Changing a minibinder against a SepA family effector

The target is a T4SS effector of the SepA family, from Alphaproteobacteria.

Target sequence: MSPVVRISDAAFEGLRLISKWHETDTPSKSVDLLVRRELNRLGLEREVVEELIVDAVGTELIHFKEAPGLSFTKISFAQVDGQDVKKPNWASLLLEMVRALHSKGYSNSRLVSELQIPAKTGQFEESGFKFYRDLQISFQGQSAMDAWKEIERIARKFSISVEVIFHWRDNPKAQYPGKCGKLKVEFDGC

Starting binder sequence: MSKLEEFKRLLEIAVNDQADTAEDAENFYKRLLRQYGADPQEAEEWSRAFKILLKEWKRDNGLR

Folding the sequences together gives this model.
């Protein structure tokens, strides 16, 4: 049973504008998104943040220490160094990891040399490569599993935290059809 | 590995692991087709393969 709250007309209009900007389906989803983002920004109630994500998916969350089979997964939530990835999928999560590495001073041939996926300096748009203008490099699209392998490797080598919550589509070839999972790399300050 | 085998592998990756919408899947297909420059017979063969992948993708995501 979900709680109900009264909000002002002005706040509701604000939610309408915010929903359009975030492309959420309903005002309730917009509120959940805003609360999740604010709790995360403030570093509060991590378990509540995860519960809001899992409630949106509608199943229990399995925490994986090592990556399971990731074929047929869809990302529900992802962060790189505590920053939300907009419209996350395995490609955009990998891209944000490469961007985080770039922001640490790796550019051009140096950036490419640190990647273990197929990558080239400059524009190269053949054989599944995509050019990323902000990075001035191109790299090849990767499967979910190969993307996570590279994400985890970069995360550990360069101390970039990453978190992803995902679910398997309802496909008999999926390892856990309909289930929800979490993978992360993080670094304790002690 | 042949160009056709690599195209099929990348298409499956894009459709199954990276597409959020049917439009995403179609855009990935069009991009890959352009990148590989298929002749007319190859293009027709890959169109049929894409249609099968798209149908399965739609079923898996609750679409028709």

All structures here are computed, and every shift in binding reflects how a model judges the predicted interface, not a measurement.

1. What does D17N+Y36F do to the starting binder? It is predicted to boost binding greatly. In helix 1, D17 hydrogen-bonded to the target's A144 backbone; neutral N17 bonds to the Q142 backbone instead and rests against W90. In helix 2, F36 keeps the tyrosine's contact with target S127. Shedding a charge or a hydroxyl may ease burial, but neither change is tested alone. Both enter the parent sequence.

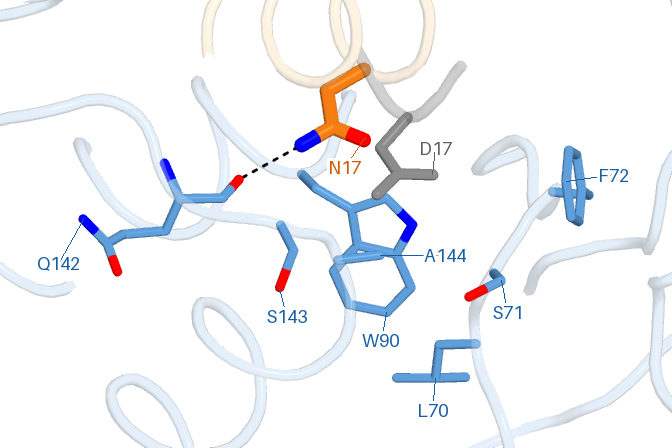
D17N near target W90, Q142 and A144, with the old side chain gray, the new one orange and target residues blue. Here and below, any dashes link polar atoms that lie close in one sampled model; only those that persist from model to model count as bonds in the text.

2. How does Q18E+G37K+N61S compare with that parent sequence? The predicted effect is positive. E18 stays against the target's A91 and adds a salt bridge to K130. Loop residue K37 brushes target E126, while S61 in helix 3 gives up a hydrogen bond to target R169. Matching charges plausibly helps, and all three changes are kept.

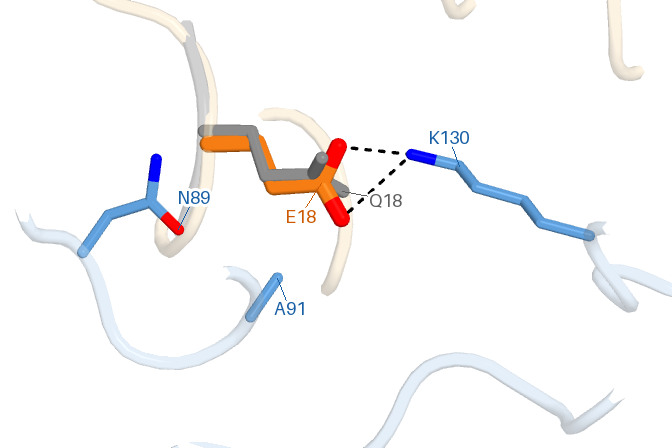
Q18E with target N89, A91 and K130.

3. What follows from F28Y+L32I in helix 2? This candidate is much less likely to bind, by the model. F28 and L32 only grazed the target's K130 and G128, and their replacements make no lasting contact. Such small losses hardly explain the drop; the binder's own packing may suffer.

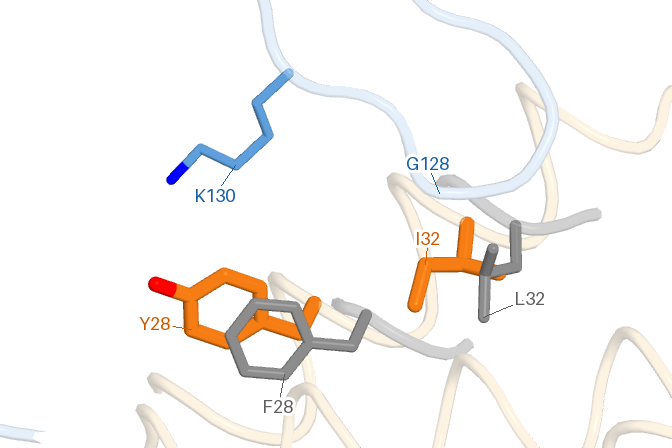
F28Y+L32I with target G128 and K130.

4. Does I13G in helix 1 matter? It is predicted to destabilize the complex severely. I13 lay across the target's G141, Q142 and S143, whereas glycine only skims Q142. Binder L10 also loses contacts, and the E18 salt bridge disappears. The isoleucine probably fills space and steadies the helix in ways flexible glycine cannot.

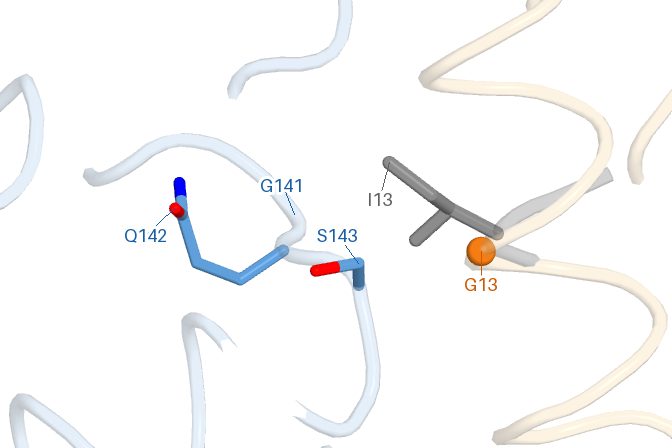
I13G with target G141, Q142 and S143.

5. How does F28Y+Q35M fare? The predicted effect is strongly negative. Q35 in helix 2 hydrogen-bonded to the target backbone at E125, G128 and F129, which methionine's side chain cannot do. The model cannot place this binder reliably, so its contacts are unknown, and F28Y may share the blame.

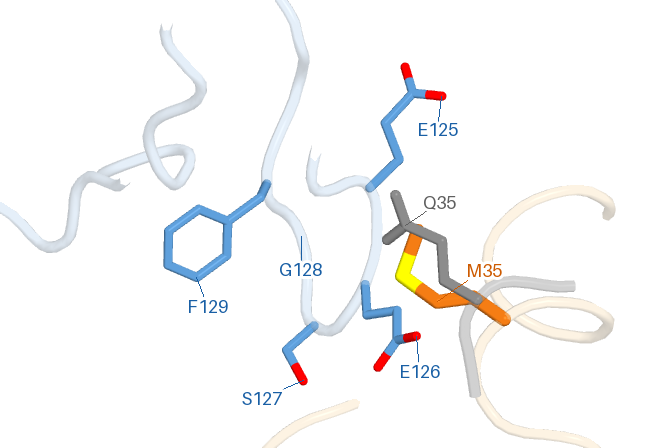
Q35M with target residues E125 through F129.

6. What about L10V+E18Y+F28W? Together they are predicted to diminish binding sharply. L10 in helix 1 sat against the target's S127, G128 and Q140; shorter valine scarcely reaches that loop. Y18 gains hydrogen bonds to target N89 and Q142 but forfeits the K130 salt bridge, and W28 makes no stable contact. Binder N17 also loses its bond to Q142.

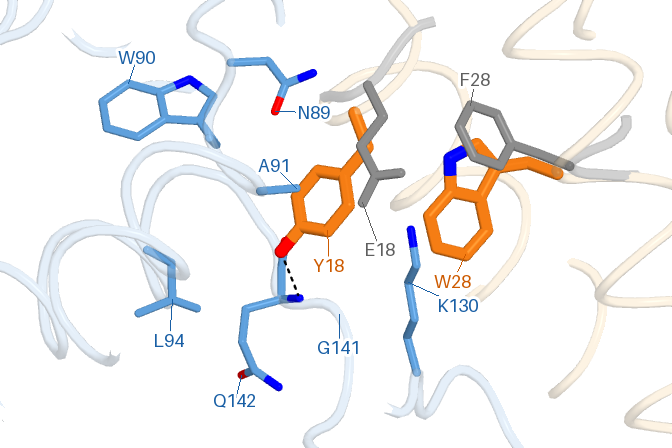
E18Y+F28W with target N89, A91, K130, G141 and Q142.

7. What does L32V do alone? By the model, the candidate is far less likely to bind. The faint contact with target G128 vanishes, as does binder Q35's bond to the F129 backbone. Valine, like the earlier isoleucine, branches close to the backbone and suits helices less than leucine, which may unsettle helix 2.

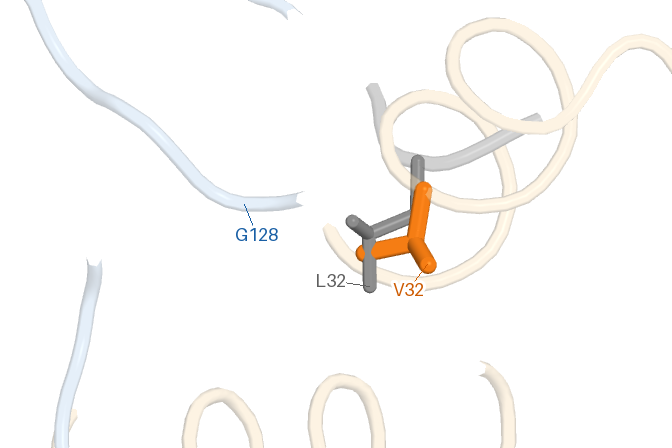
L32V with target G128.

8. How does the complex respond to N16Q+K37L? The pair is predicted to destabilize it greatly. Q16 in helix 1 keeps its backbone bond to the target's R169, adds a side-chain bond there and reaches F72. However, L37 leaves target E126, and binder E18 loses its salt bridge. The lost charge interactions may outweigh the gains.

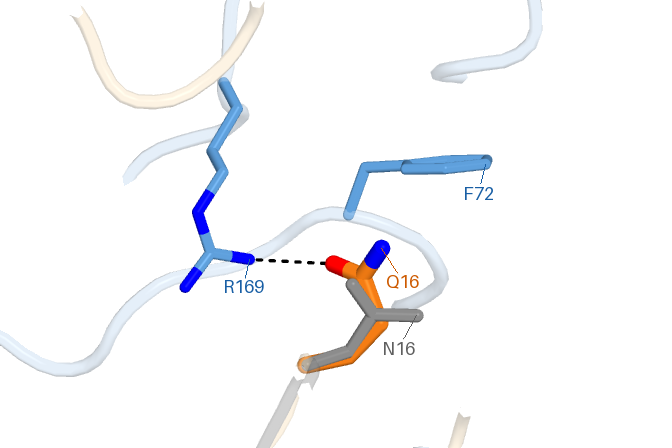
N16Q with target F72 and R169.

9. Where does L10F+E18K+F28S lead? The predicted effect is negative. F10 preserves the leucine's contacts, while S28 loses touch with the target. K18 puts a positive charge beside the target's K130, turning attraction into likely repulsion, although that change is not isolated.

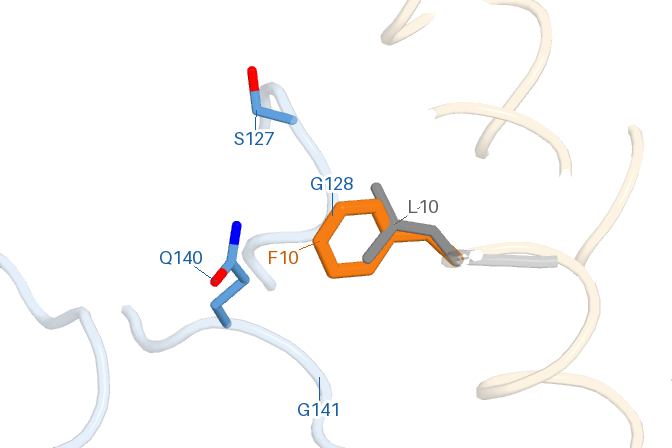
L10F with target S127, G128, Q140 and G141.

10. What comes of L10R+E44A+D60S? Predicted binding is about unchanged. R10 gains a hydrogen bond to the target's G141 backbone, while S60 in helix 3 loses one to N171. Binder position 44 stays clear of the target. Gains and losses may cancel, and the parent sequence stands.

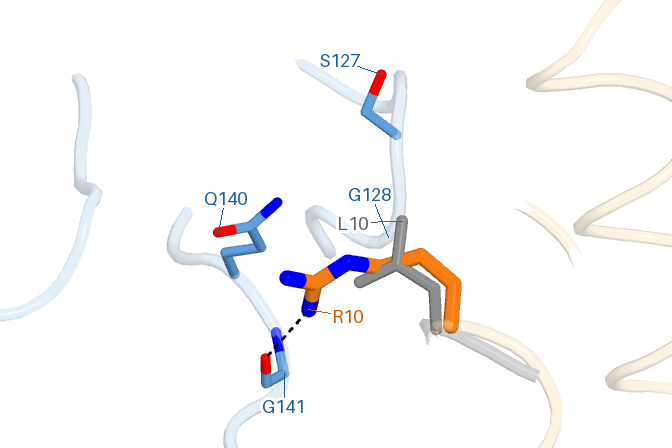
L10R with target S127, G128, Q140 and G141.

11. And L10Q on its own? It is predicted to stabilize the complex. Glutamine stays against the target's G128 and Q140 and, like arginine, hydrogen-bonds to the G141 backbone, which leucine's side chain cannot. Binder R9 also gains a salt bridge to target D146. The exposed backbone seems to suit a polar partner, and Q10 joins the parent sequence.

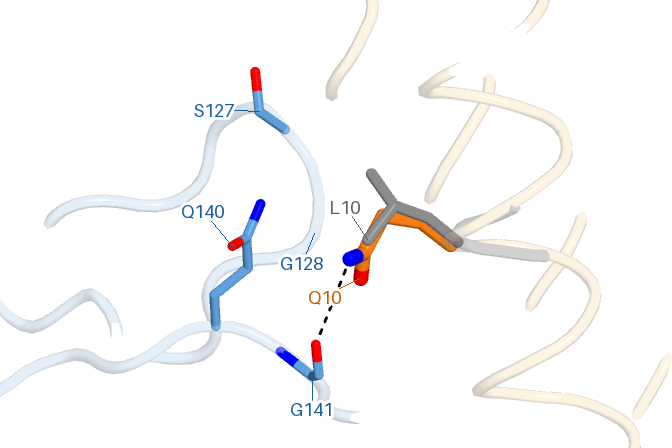
L10Q with target S127, G128, Q140 and G141.

12. What is the effect of E6M+D60P? The candidate is much less likely to bind, by the model. M6 loses light contacts with the target's S127 and Q140. D60 lay against R169 and bonded to N171, whereas P60 only grazes D170. The binder shifts, and its N16 releases target R169, perhaps because proline distorts helix 3.

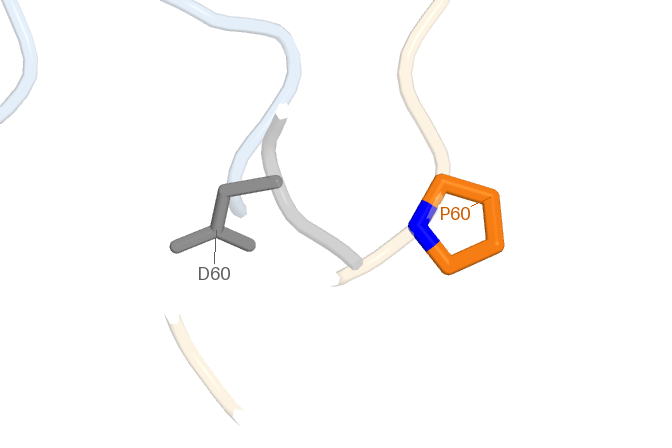
D60P, with the old binder laid onto the new pose and no target residue close enough to draw.

13. How does Q10F+N17M+D60N perform? It is predicted to diminish binding steeply. No dependable placement emerges, so new contacts cannot be read. Phenylalanine and methionine cannot reproduce the side-chain bonds to the target's G141 and Q142 backbone, a plausible cause, though D60N may contribute.

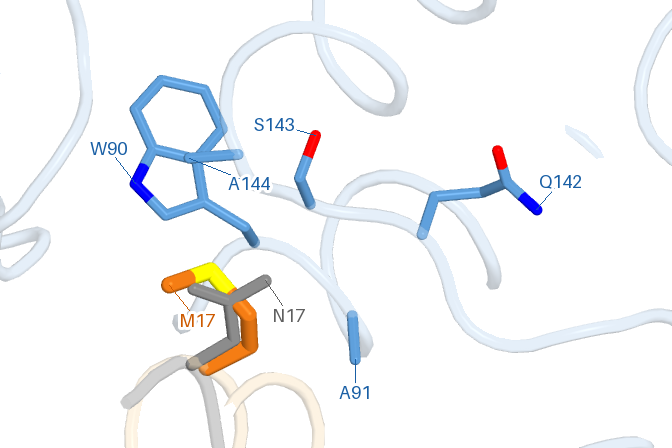
N17M with target W90, A91 and Q142 through A144.

14. Does E56Q in helix 3 make a difference? The predicted effect is essentially neutral. A hydrogen bond to the target's N171 fades to a light touch, and binder R9 loses its salt bridge to D146, suggesting that neither is essential. The parent sequence keeps E56.

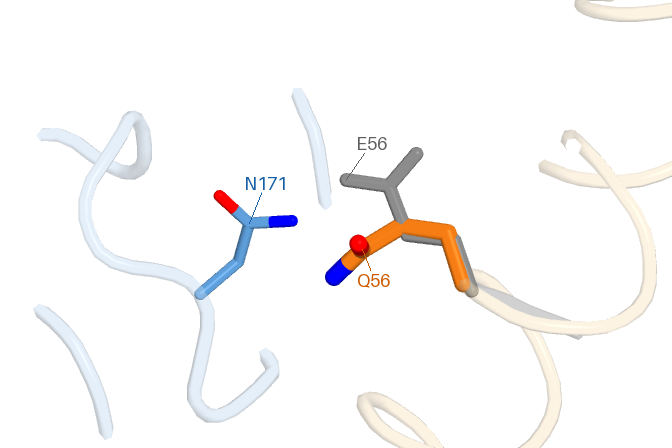
E56Q with target N171.

15. What happens with Q10Y+D60E? The predicted effect is heavily negative. Y10 hydrogen-bonds to the target's Q140 instead of the G141 backbone. E60 retains the aspartate's contacts, and binder R59 gains a salt bridge to target D170 while R9 loses its own. Losing the G141 bond may matter, but leucine also lacked it, so contacts explain this only partly.

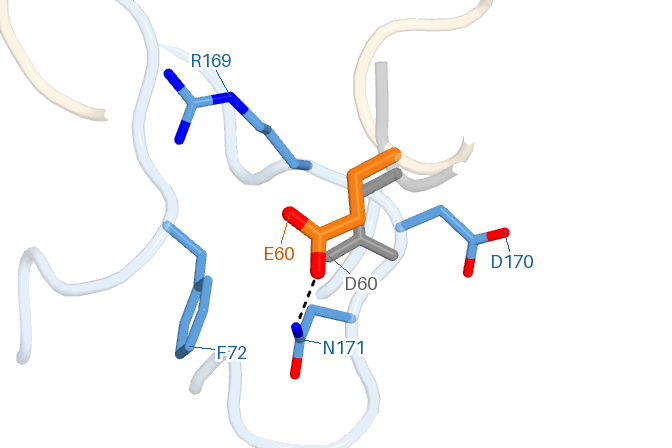
D60E with target F72, R169, D170 and N171.

16. What does N17G+D20S bring? It is predicted to diminish binding. G17 loses the bond to the target's Q142 backbone and only brushes N89 and W90. In the loop, S20 escapes an unfavorable closeness to target E23 but surrenders a salt bridge with K74. Either loss could be responsible.

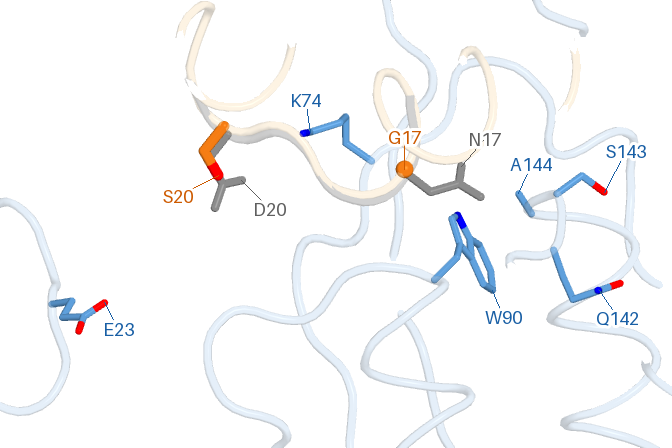
N17G+D20S with target E23, K74, W90 and Q142.

The best design is candidate 11, carrying L10Q+D17N+Q18E+Y36F+G37K+N61S. Its interface is modelled with confidence, and it is predicted to be far more likely to bind than the starting binder.

Final binder sequence: MSKLEEFKRQLEIAVNNEADTAEDAENFYKRLLRQFKADPQEAEEWSRAFKILLKEWKRDSGLR

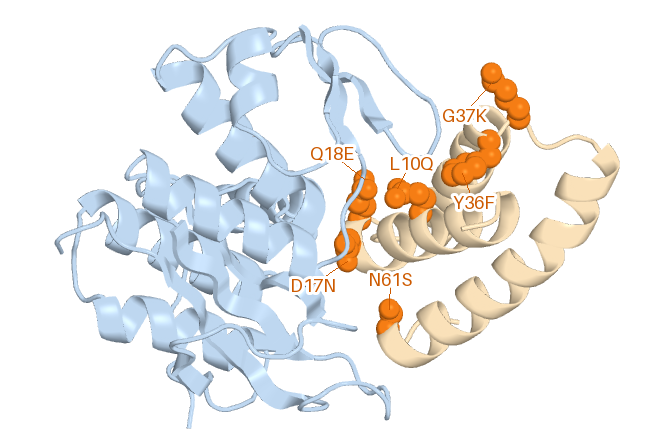
The whole final complex, with the target pale blue, the binder pale orange and side chains that differ from the start as orange spheres.

The predictions favor a binder that satisfies the exposed backbone of the target's loops. On helix 1, that means Q10 and N17 bonding to target G141 and Q142, with hydrophobic I13 covering the same stretch. On helix 2, Q35 bonds to the backbone from E125 to F129, and F36 meets S127. Around these, the favored design pairs binder E18 with target K130, K37 with E126 and D20 with K74, while N16 and D60 hold R169 and N171. Support is most direct for Q10, I13 and L32, each tested alone; E56 appears more forgiving.

The predictions argue against glycine at binder position 13 and valine at 32. Less certainly, because other changes came along, they disfavor replacing F28, swapping Q35 or N17 for side chains that cannot hydrogen-bond, putting an aromatic at 10 or proline at 60, and facing target K130 with a positive charge.